Designing a minibinder for a Rhodococcus Ig-like domain-containing protein

The target is an Ig-like domain-containing protein from Rhodococcus.

Target sequence: MPATAAVVPTEVNLSAASVRNAVTIKIDNTSSNWIQCTWVANRDTAPAYTYAGYMNIQPKSVGTNDREIADGNYNVMWKCAIAEGELGPQGQWGTPGMACPSTHEEYPFEVGARATGSTGSVSFGFGS

Starting binder: LKITLSKEDLERILESGSSPPPIVFYVTDYILRKLREKNGKPLSQQTQEKISRAIEDFAQSLAEAAEESEDGSVSPEELAKLIKKFKEKFD

Backbone model:
Amino acid sequence: MPATAAVVPTEVNLSAASVRNAVTIKIDNTSSNWIQCTWVANRDTAPAYTYAGYMNIQPKSVGTNDREIADGNYNVMWKCAIAEGELGPQGQWGTPGMACPSTHEEYPFEVGARATGSTGSVSFGFGS
Amino acid sequence: LKITLSKEDLERILESGSSPPPIVFYVTDYILRKLREKNGKPLSQQTQEKISRAIEDFAQSLAEAAEESEDGSVSPEELAKLIKKFKEKFD
């Protein structure tokens, strides 16, 4: 199966924002497809904490999951796949190890008093 | 809902990732594909919330199991137990 031609990478994007330990994981779906998304946030340092969630997101819509997340530095791995069979099995977005082909890098995210801010700049480089 | 995971499926899951996040994704993707084959429609909001809670519980249990191992991996035996618990949330 040709893996690379079916999606526009910038149409589905994950981000995260926090106020103290209250974190919102957001996936912005600007594509014309229903998508099913899974995300996993792993803490870089011990003790390991894993947070995870699932979203089914309408075309042209934003999905969110809210979590209370312990202080730490996290990398978010994720994948979104087209849920409907109209376009076939070709459409996915996400990070290495989850999406194939990947369209994004893991999303680094910091929670707690040592974070640089509760809502940071885009860490995945959309504007650059 | 009855989802069957063979010994070969468990081995494939462990080969697809050496750490909890890829394992969580693989198991979730497998279950969602089986649900879609049966129903063929997007899942209801109530089912999505149930799945999201189940995924979180599975991920936490998997991370705890991985912390007990020296290389951050999960044994096939422990994985099978955790997947069984995960499946029970859909029965």

None of these binders was made or assayed, so all structures and binding effects are predictions.

Step 1. T28, on the binder's helix 2, rests against target T38. What follows from T28→N?

Prediction: The modelled interface is about as good as before, and the starting design stays the incumbent. N28 still meets target T38, suggesting that either small polar side chain can serve here.

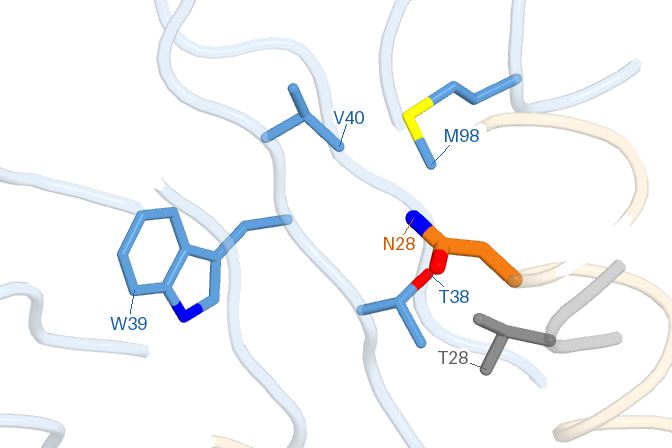
T28→N near target T38, V40 and M98, with the old side chain gray, the new one orange and target residues blue. These views use one predicted model apiece and draw its polar contacts as dashes; some don't hold up in repeat predictions, and the text doesn't count them.

Step 2. Q48, on binder helix 3, lies against target Y54 and N56 and hydrogen-bonds to the N56 backbone. How does Q48→I fare?

Prediction: The variant is predicted to bind more tightly and becomes the incumbent. I48 gives up the hydrogen bond but touches both target residues. A nonpolar side chain beside the tyrosine ring is probably worth more than the lost bond.

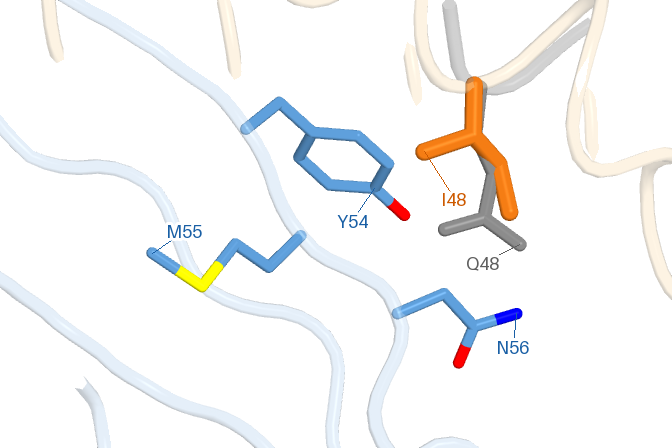
Q48→I beside target Y54, M55 and N56.

Step 3. Binder E49, on helix 3, has no lasting contact with the target. What does reversing its charge with E49→K do?

Prediction: The modelled interface deteriorates, so E49 stays. K49 finds no partner either, while binder R53 loses contact with target R67 and binder E56 gains it. These shifts do not clearly explain the result.

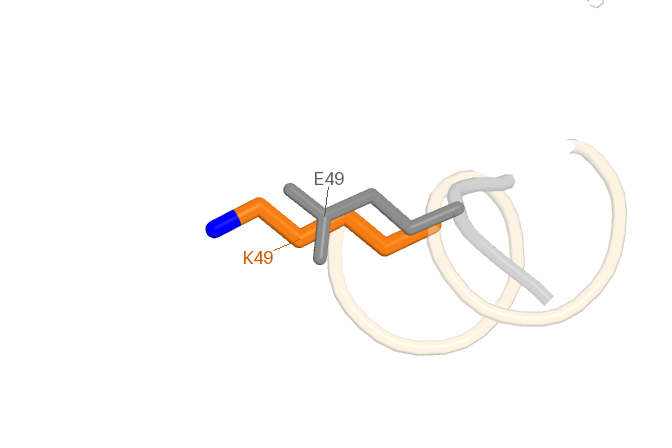
E49→K, with no target residue near enough to draw.

Step 4. I55, on binder helix 3, leans on target Y54. What is the effect of trimming one carbon with I55→V?

Prediction: This design is superior by the score, and V55 is carried forward. Valine sits against target G53 instead. Since glycine has no side chain, the shorter residue may let the helix settle closer to the target strand.

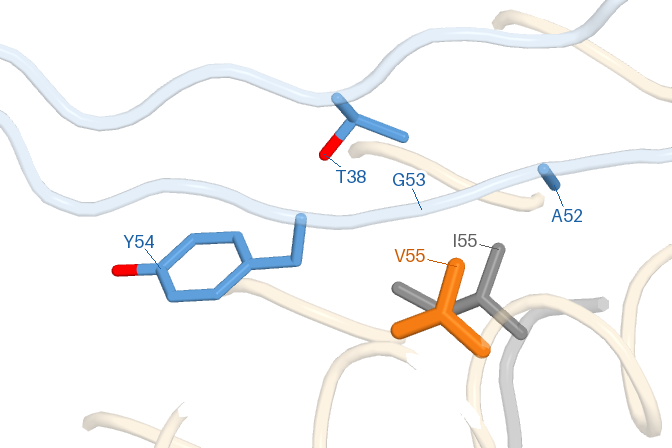
I55→V near target T38, G53 and Y54.

Step 5. Binder A59, further along helix 3, grazes target T50 and A52. What happens when A59→S adds a hydroxyl?

Prediction: Binding is predicted to be much weaker, and the change is dropped. The binder shifts on the target, with S59 only brushing target V40, Y51 and A52. The hydroxyl may be costly in a close space where it sheds water without gaining a hydrogen bond.

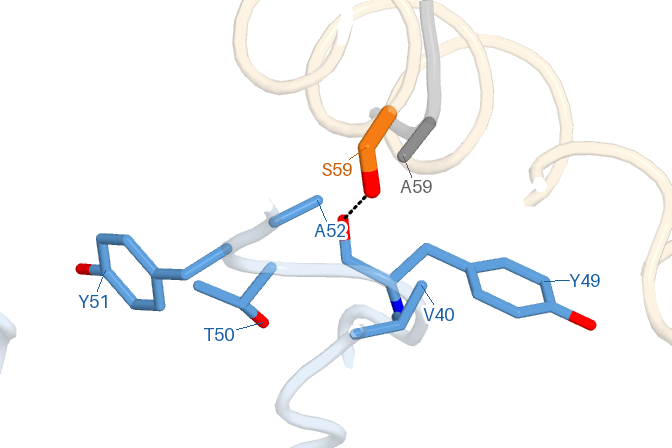
A59→S among target V40, T50, Y51 and A52.

Step 6. S52, on binder helix 3, touches target Y54 and hydrogen-bonds to its backbone and to target N65 and R67. How does S52→Y compare?

Prediction: It is far inferior by the score, and S52 remains. The variant cannot be placed reliably on the target. A likely reason is that the aromatic ring cannot fit where serine makes its short polar contacts.

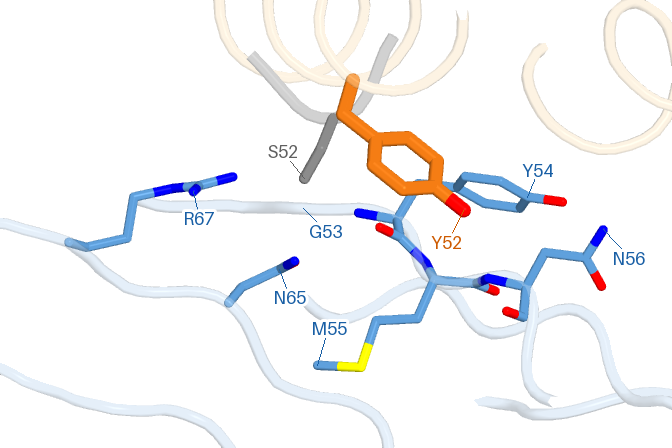
S52→Y laid onto the incumbent's pose, with target G53, Y54, N65 and R67.

Step 7. F25, on binder helix 2, contacts target T38 and K79. What comes of F25→M?

Prediction: The modelled interface improves, giving a new incumbent. M25 lies against target K79 and M98, and binder D29 gains a salt bridge to that lysine. Flexible methionine may follow this surface better than a rigid ring while leaving room for the charges to pair.

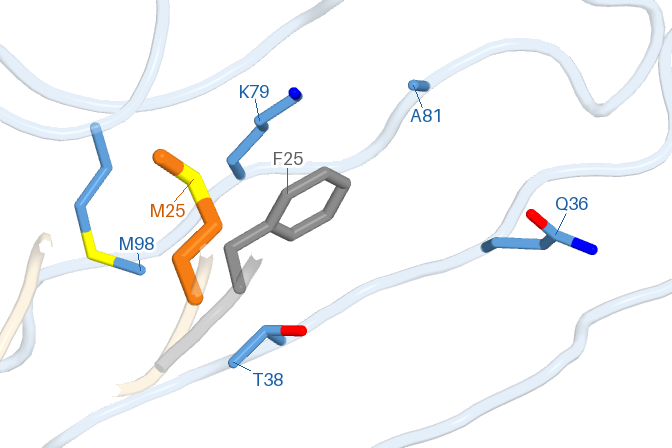
F25→M near target T38, K79 and M98.

Step 8. Binder S52 still hydrogen-bonds to target N65, R67 and the backbone of Y54. What does a negative charge, from S52→D, do here?

Prediction: The variant is predicted to bind more weakly and is set aside. D52 keeps the bond to the Y54 backbone and forms a salt bridge with target R67, but the N65 bond disappears. Binder R53 also loses its hold on target D66 and R67. The new charge pair apparently does not repay the disturbed network.

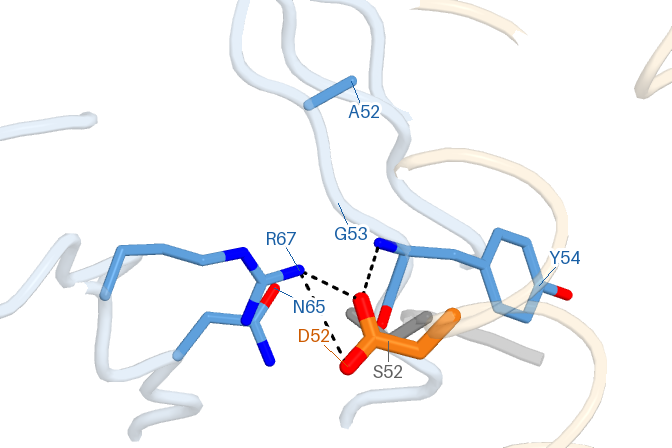
S52→D beside target Y54, N65 and R67.

Step 9. Binder A59 makes only glancing contact with target T50 and A52. How does the longer side chain of A59→Q fare?

Prediction: The modelled interface deteriorates sharply, so alanine stays. No dependable bound arrangement emerges. Taken with the serine result, this suggests that the helix passes too close to the target here to accept added bulk or polarity.

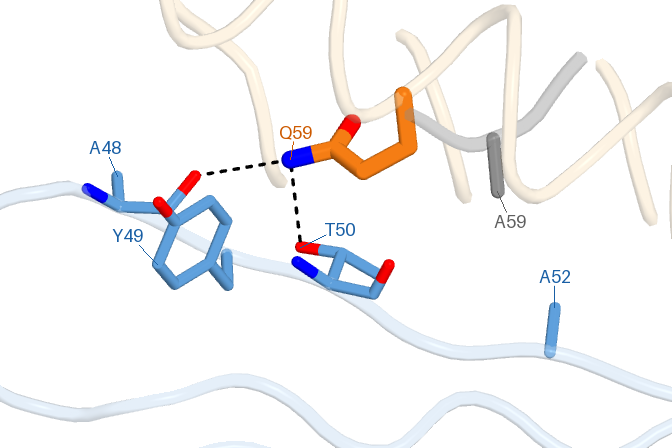
A59→Q near target A48, Y49, T50 and A52.

Step 10. R36, on binder helix 2, lightly touches target Q36 and Y54. What results from R36→Q?

Prediction: Weaker binding is predicted, and the incumbent stands. The new glutamine brushes only target Q36. Arginine's reach or charge may matter, though such faint contacts leave the cause uncertain.

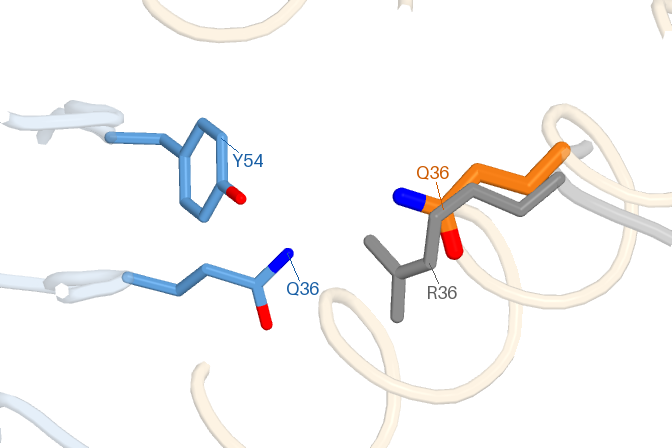
Binder R36→Q beside target Q36 and Y54.

Step 11. On binder helix 3, Q45 grazes target N56, while I48 rests on target Y54 and N56. What do Q45→A and I48→V do together?

Prediction: The pair is far inferior by the score, and neither change is kept. The binder shifts, A45 has no stable contact, and V48 reaches Y54 but not N56. Shortening both side chains may remove support from this end of the helix, but their separate effects are unknown.

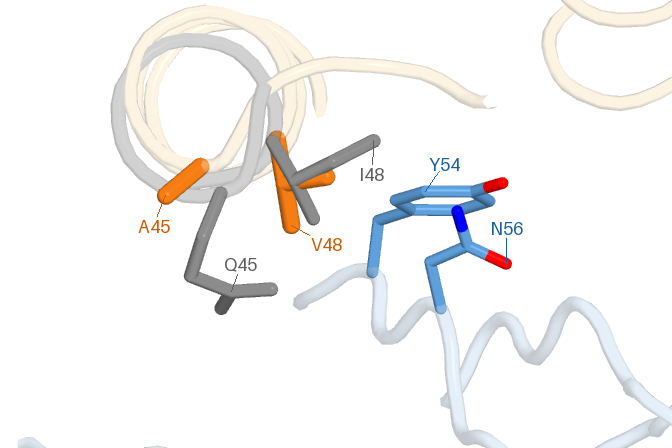
Q45→A and I48→V with target Y54 and N56.

Step 12. Binder S52 has hydrogen bonds to target N65, R67 and the Y54 backbone. What happens when S52→A removes its hydroxyl?

Prediction: This variant is predicted to bind much more weakly, and serine is retained. Alanine merely skims target Y54, and neighboring binder R53 loses its contacts with target D66 and R67. With tyrosine and aspartate also disfavored, the site seems to need both small size and hydrogen bonding.

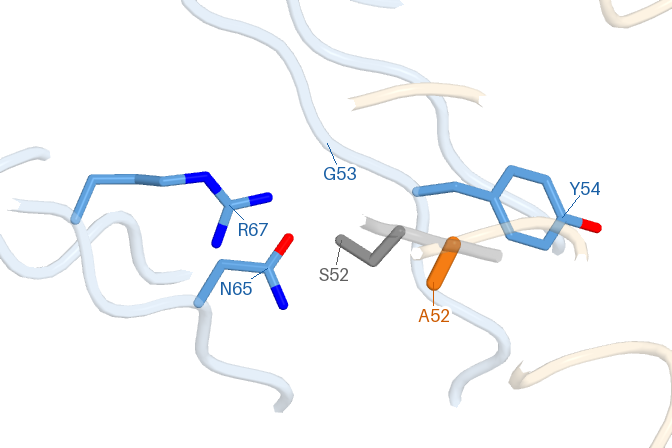
S52→A near target G53, Y54, N65 and R67.

Step 13. Binder loop residue G40 has no regular target partner. E56, on helix 3, touches target Y51 and A52, hydrogen-bonds to the A52 backbone and forms a salt bridge with target R67. What follows from G40→P with E56→D?

Prediction: The designs are about level by the score, so the incumbent is unchanged. P40 gains no partner, and D56 loses target Y51 but keeps the hydrogen bond and salt bridge. The carboxylate may matter more than side-chain length, although the two changes could offset each other.

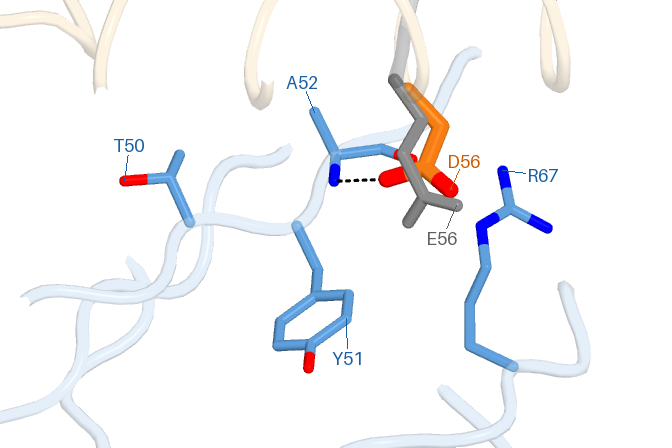
E56→D among target T50, Y51, A52 and R67.

Step 14. D29, on binder helix 2, forms a salt bridge with target K79. How does the nonpolar replacement D29→L compare?

Prediction: The modelled interface deteriorates, and D29 stays. Leucine makes no consistent contact, although binder M25 picks up target T38. Losing the charge pair is the likely cost.

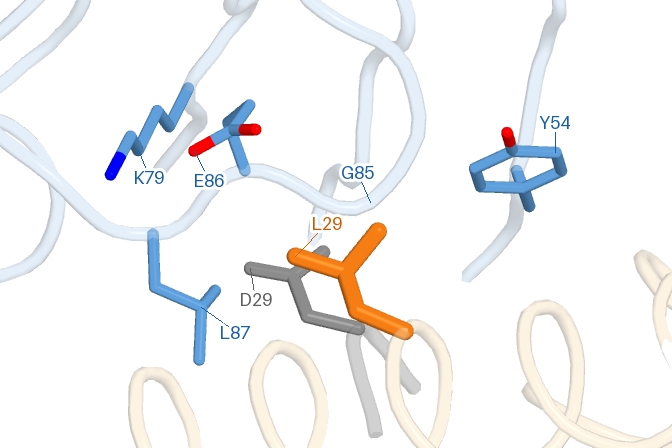
D29→L near target Y54, K79 and E86.

Step 15. R53, on binder helix 3, hydrogen-bonds to the backbone of target D66 and lies against target R67, which is also positive. What does R53→F do?

Prediction: Much weaker binding is predicted, and the change is rejected. The variant has no well-defined position on the target. Phenylalanine removes the like charge but cannot donate a side-chain hydrogen bond, so arginine's polar contact may outweigh the repulsion, or the ring may simply fit poorly.

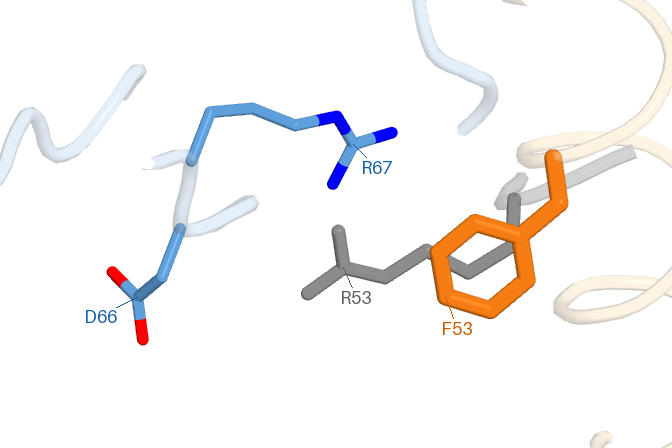
R53→F beside target D66 and R67.

Step 16. K41 and L43 lie in the binder loop between helices 2 and 3, and neither holds a steady target contact in the incumbent. What comes of K41→F with L43→F?

Prediction: The design is predicted to bind more tightly and takes over as incumbent. F41 settles against target Q36 and A83, while F43 lightly meets target Q36, Y54 and N56. Binder P42 gains target W34, though some contacts elsewhere lapse, including binder T28 with target Y54. The rings probably extend the interface into the loop, but neither can be credited alone.

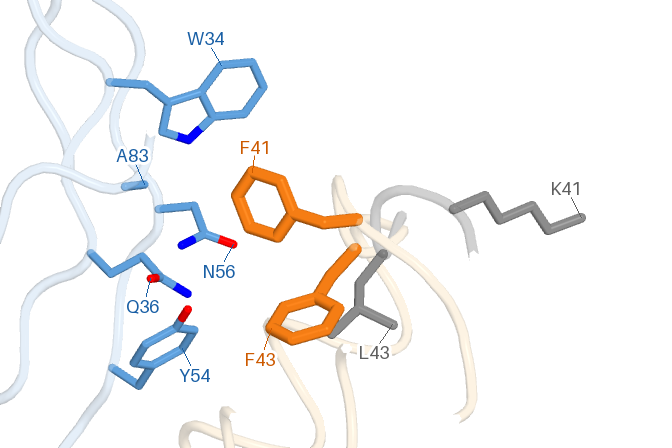
K41→F and L43→F with target W34, Q36, Y54, N56 and A83.

Step 17. L32, on binder helix 2, presses on target Y54, and E67, on helix 3, just reaches target A48. What is the effect of L32→I with E67→D?

Prediction: Expected binding is essentially unchanged, and the incumbent is kept. I32 still meets Y54 and D67 still grazes A48, probably because each change preserves the character of the side chain.

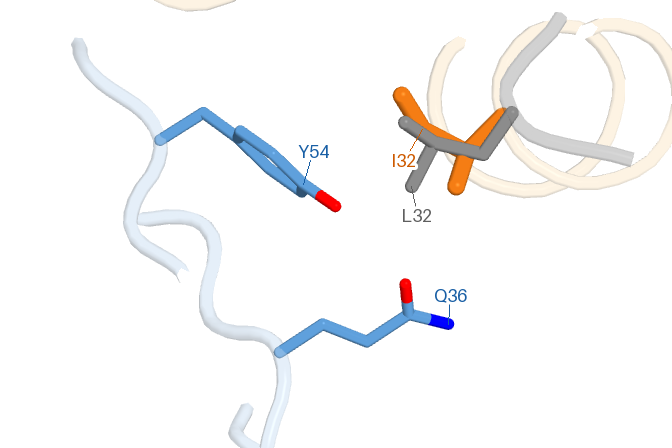
L32→I near target Q36 and Y54.

The best design overall comes from step 16 and carries F25→M, K41→F, L43→F, Q48→I and I55→V. It is far superior to the start by the score, and its interface is modelled with confidence.

Final binder: LKITLSKEDLERILESGSSPPPIVMYVTDYILRKLREKNGFPFSQQTIEKISRAVEDFAQSLAEAAEESEDGSVSPEELAKLIKKFKEKFD

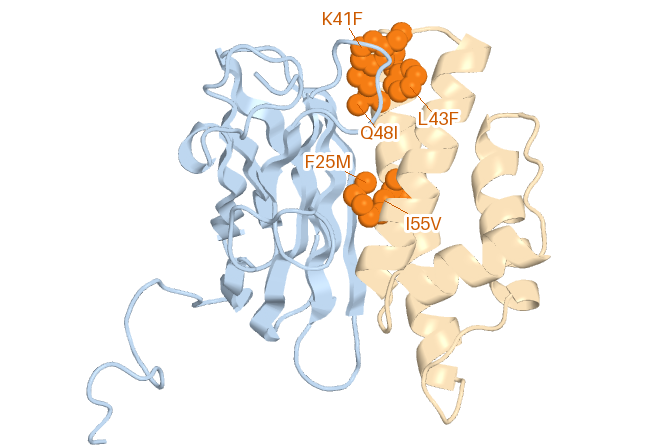
The final complex, with the target pale blue, the binder pale orange and side chains that differ from the start as orange spheres.

Against this target, the predictions favor nonpolar packing beside a closely fitted polar network. Binder L32, I48 and I51 gather around target Y54, with isoleucine preferred to glutamine at 48 and valine to isoleucine at nearby 55. The network calls for serine at binder position 52, bonding to target N65, R67 and the Y54 backbone, and probably an acidic residue at 56 to pair with target R67.

On binder helix 2, the predictions favor methionine at 25 and aspartate at 29, both meeting target K79. They also favor arginine at 36, which in the final model pairs with target E86 and bonds to the backbone of target A83. Phenylalanines at binder positions 41 and 43 are favored as a pair, with the loop reaching target W34, Q36 and A83.

The predictions weigh most heavily against a bulky or hydroxyl-free replacement such as tyrosine or alanine at binder position 52, a larger or polar residue in place of A59, phenylalanine in place of R53, and shortening 45 and 48 together. Less severely, they disfavor aspartate at 52, lysine at 49, glutamine at 36 and leucine at 29.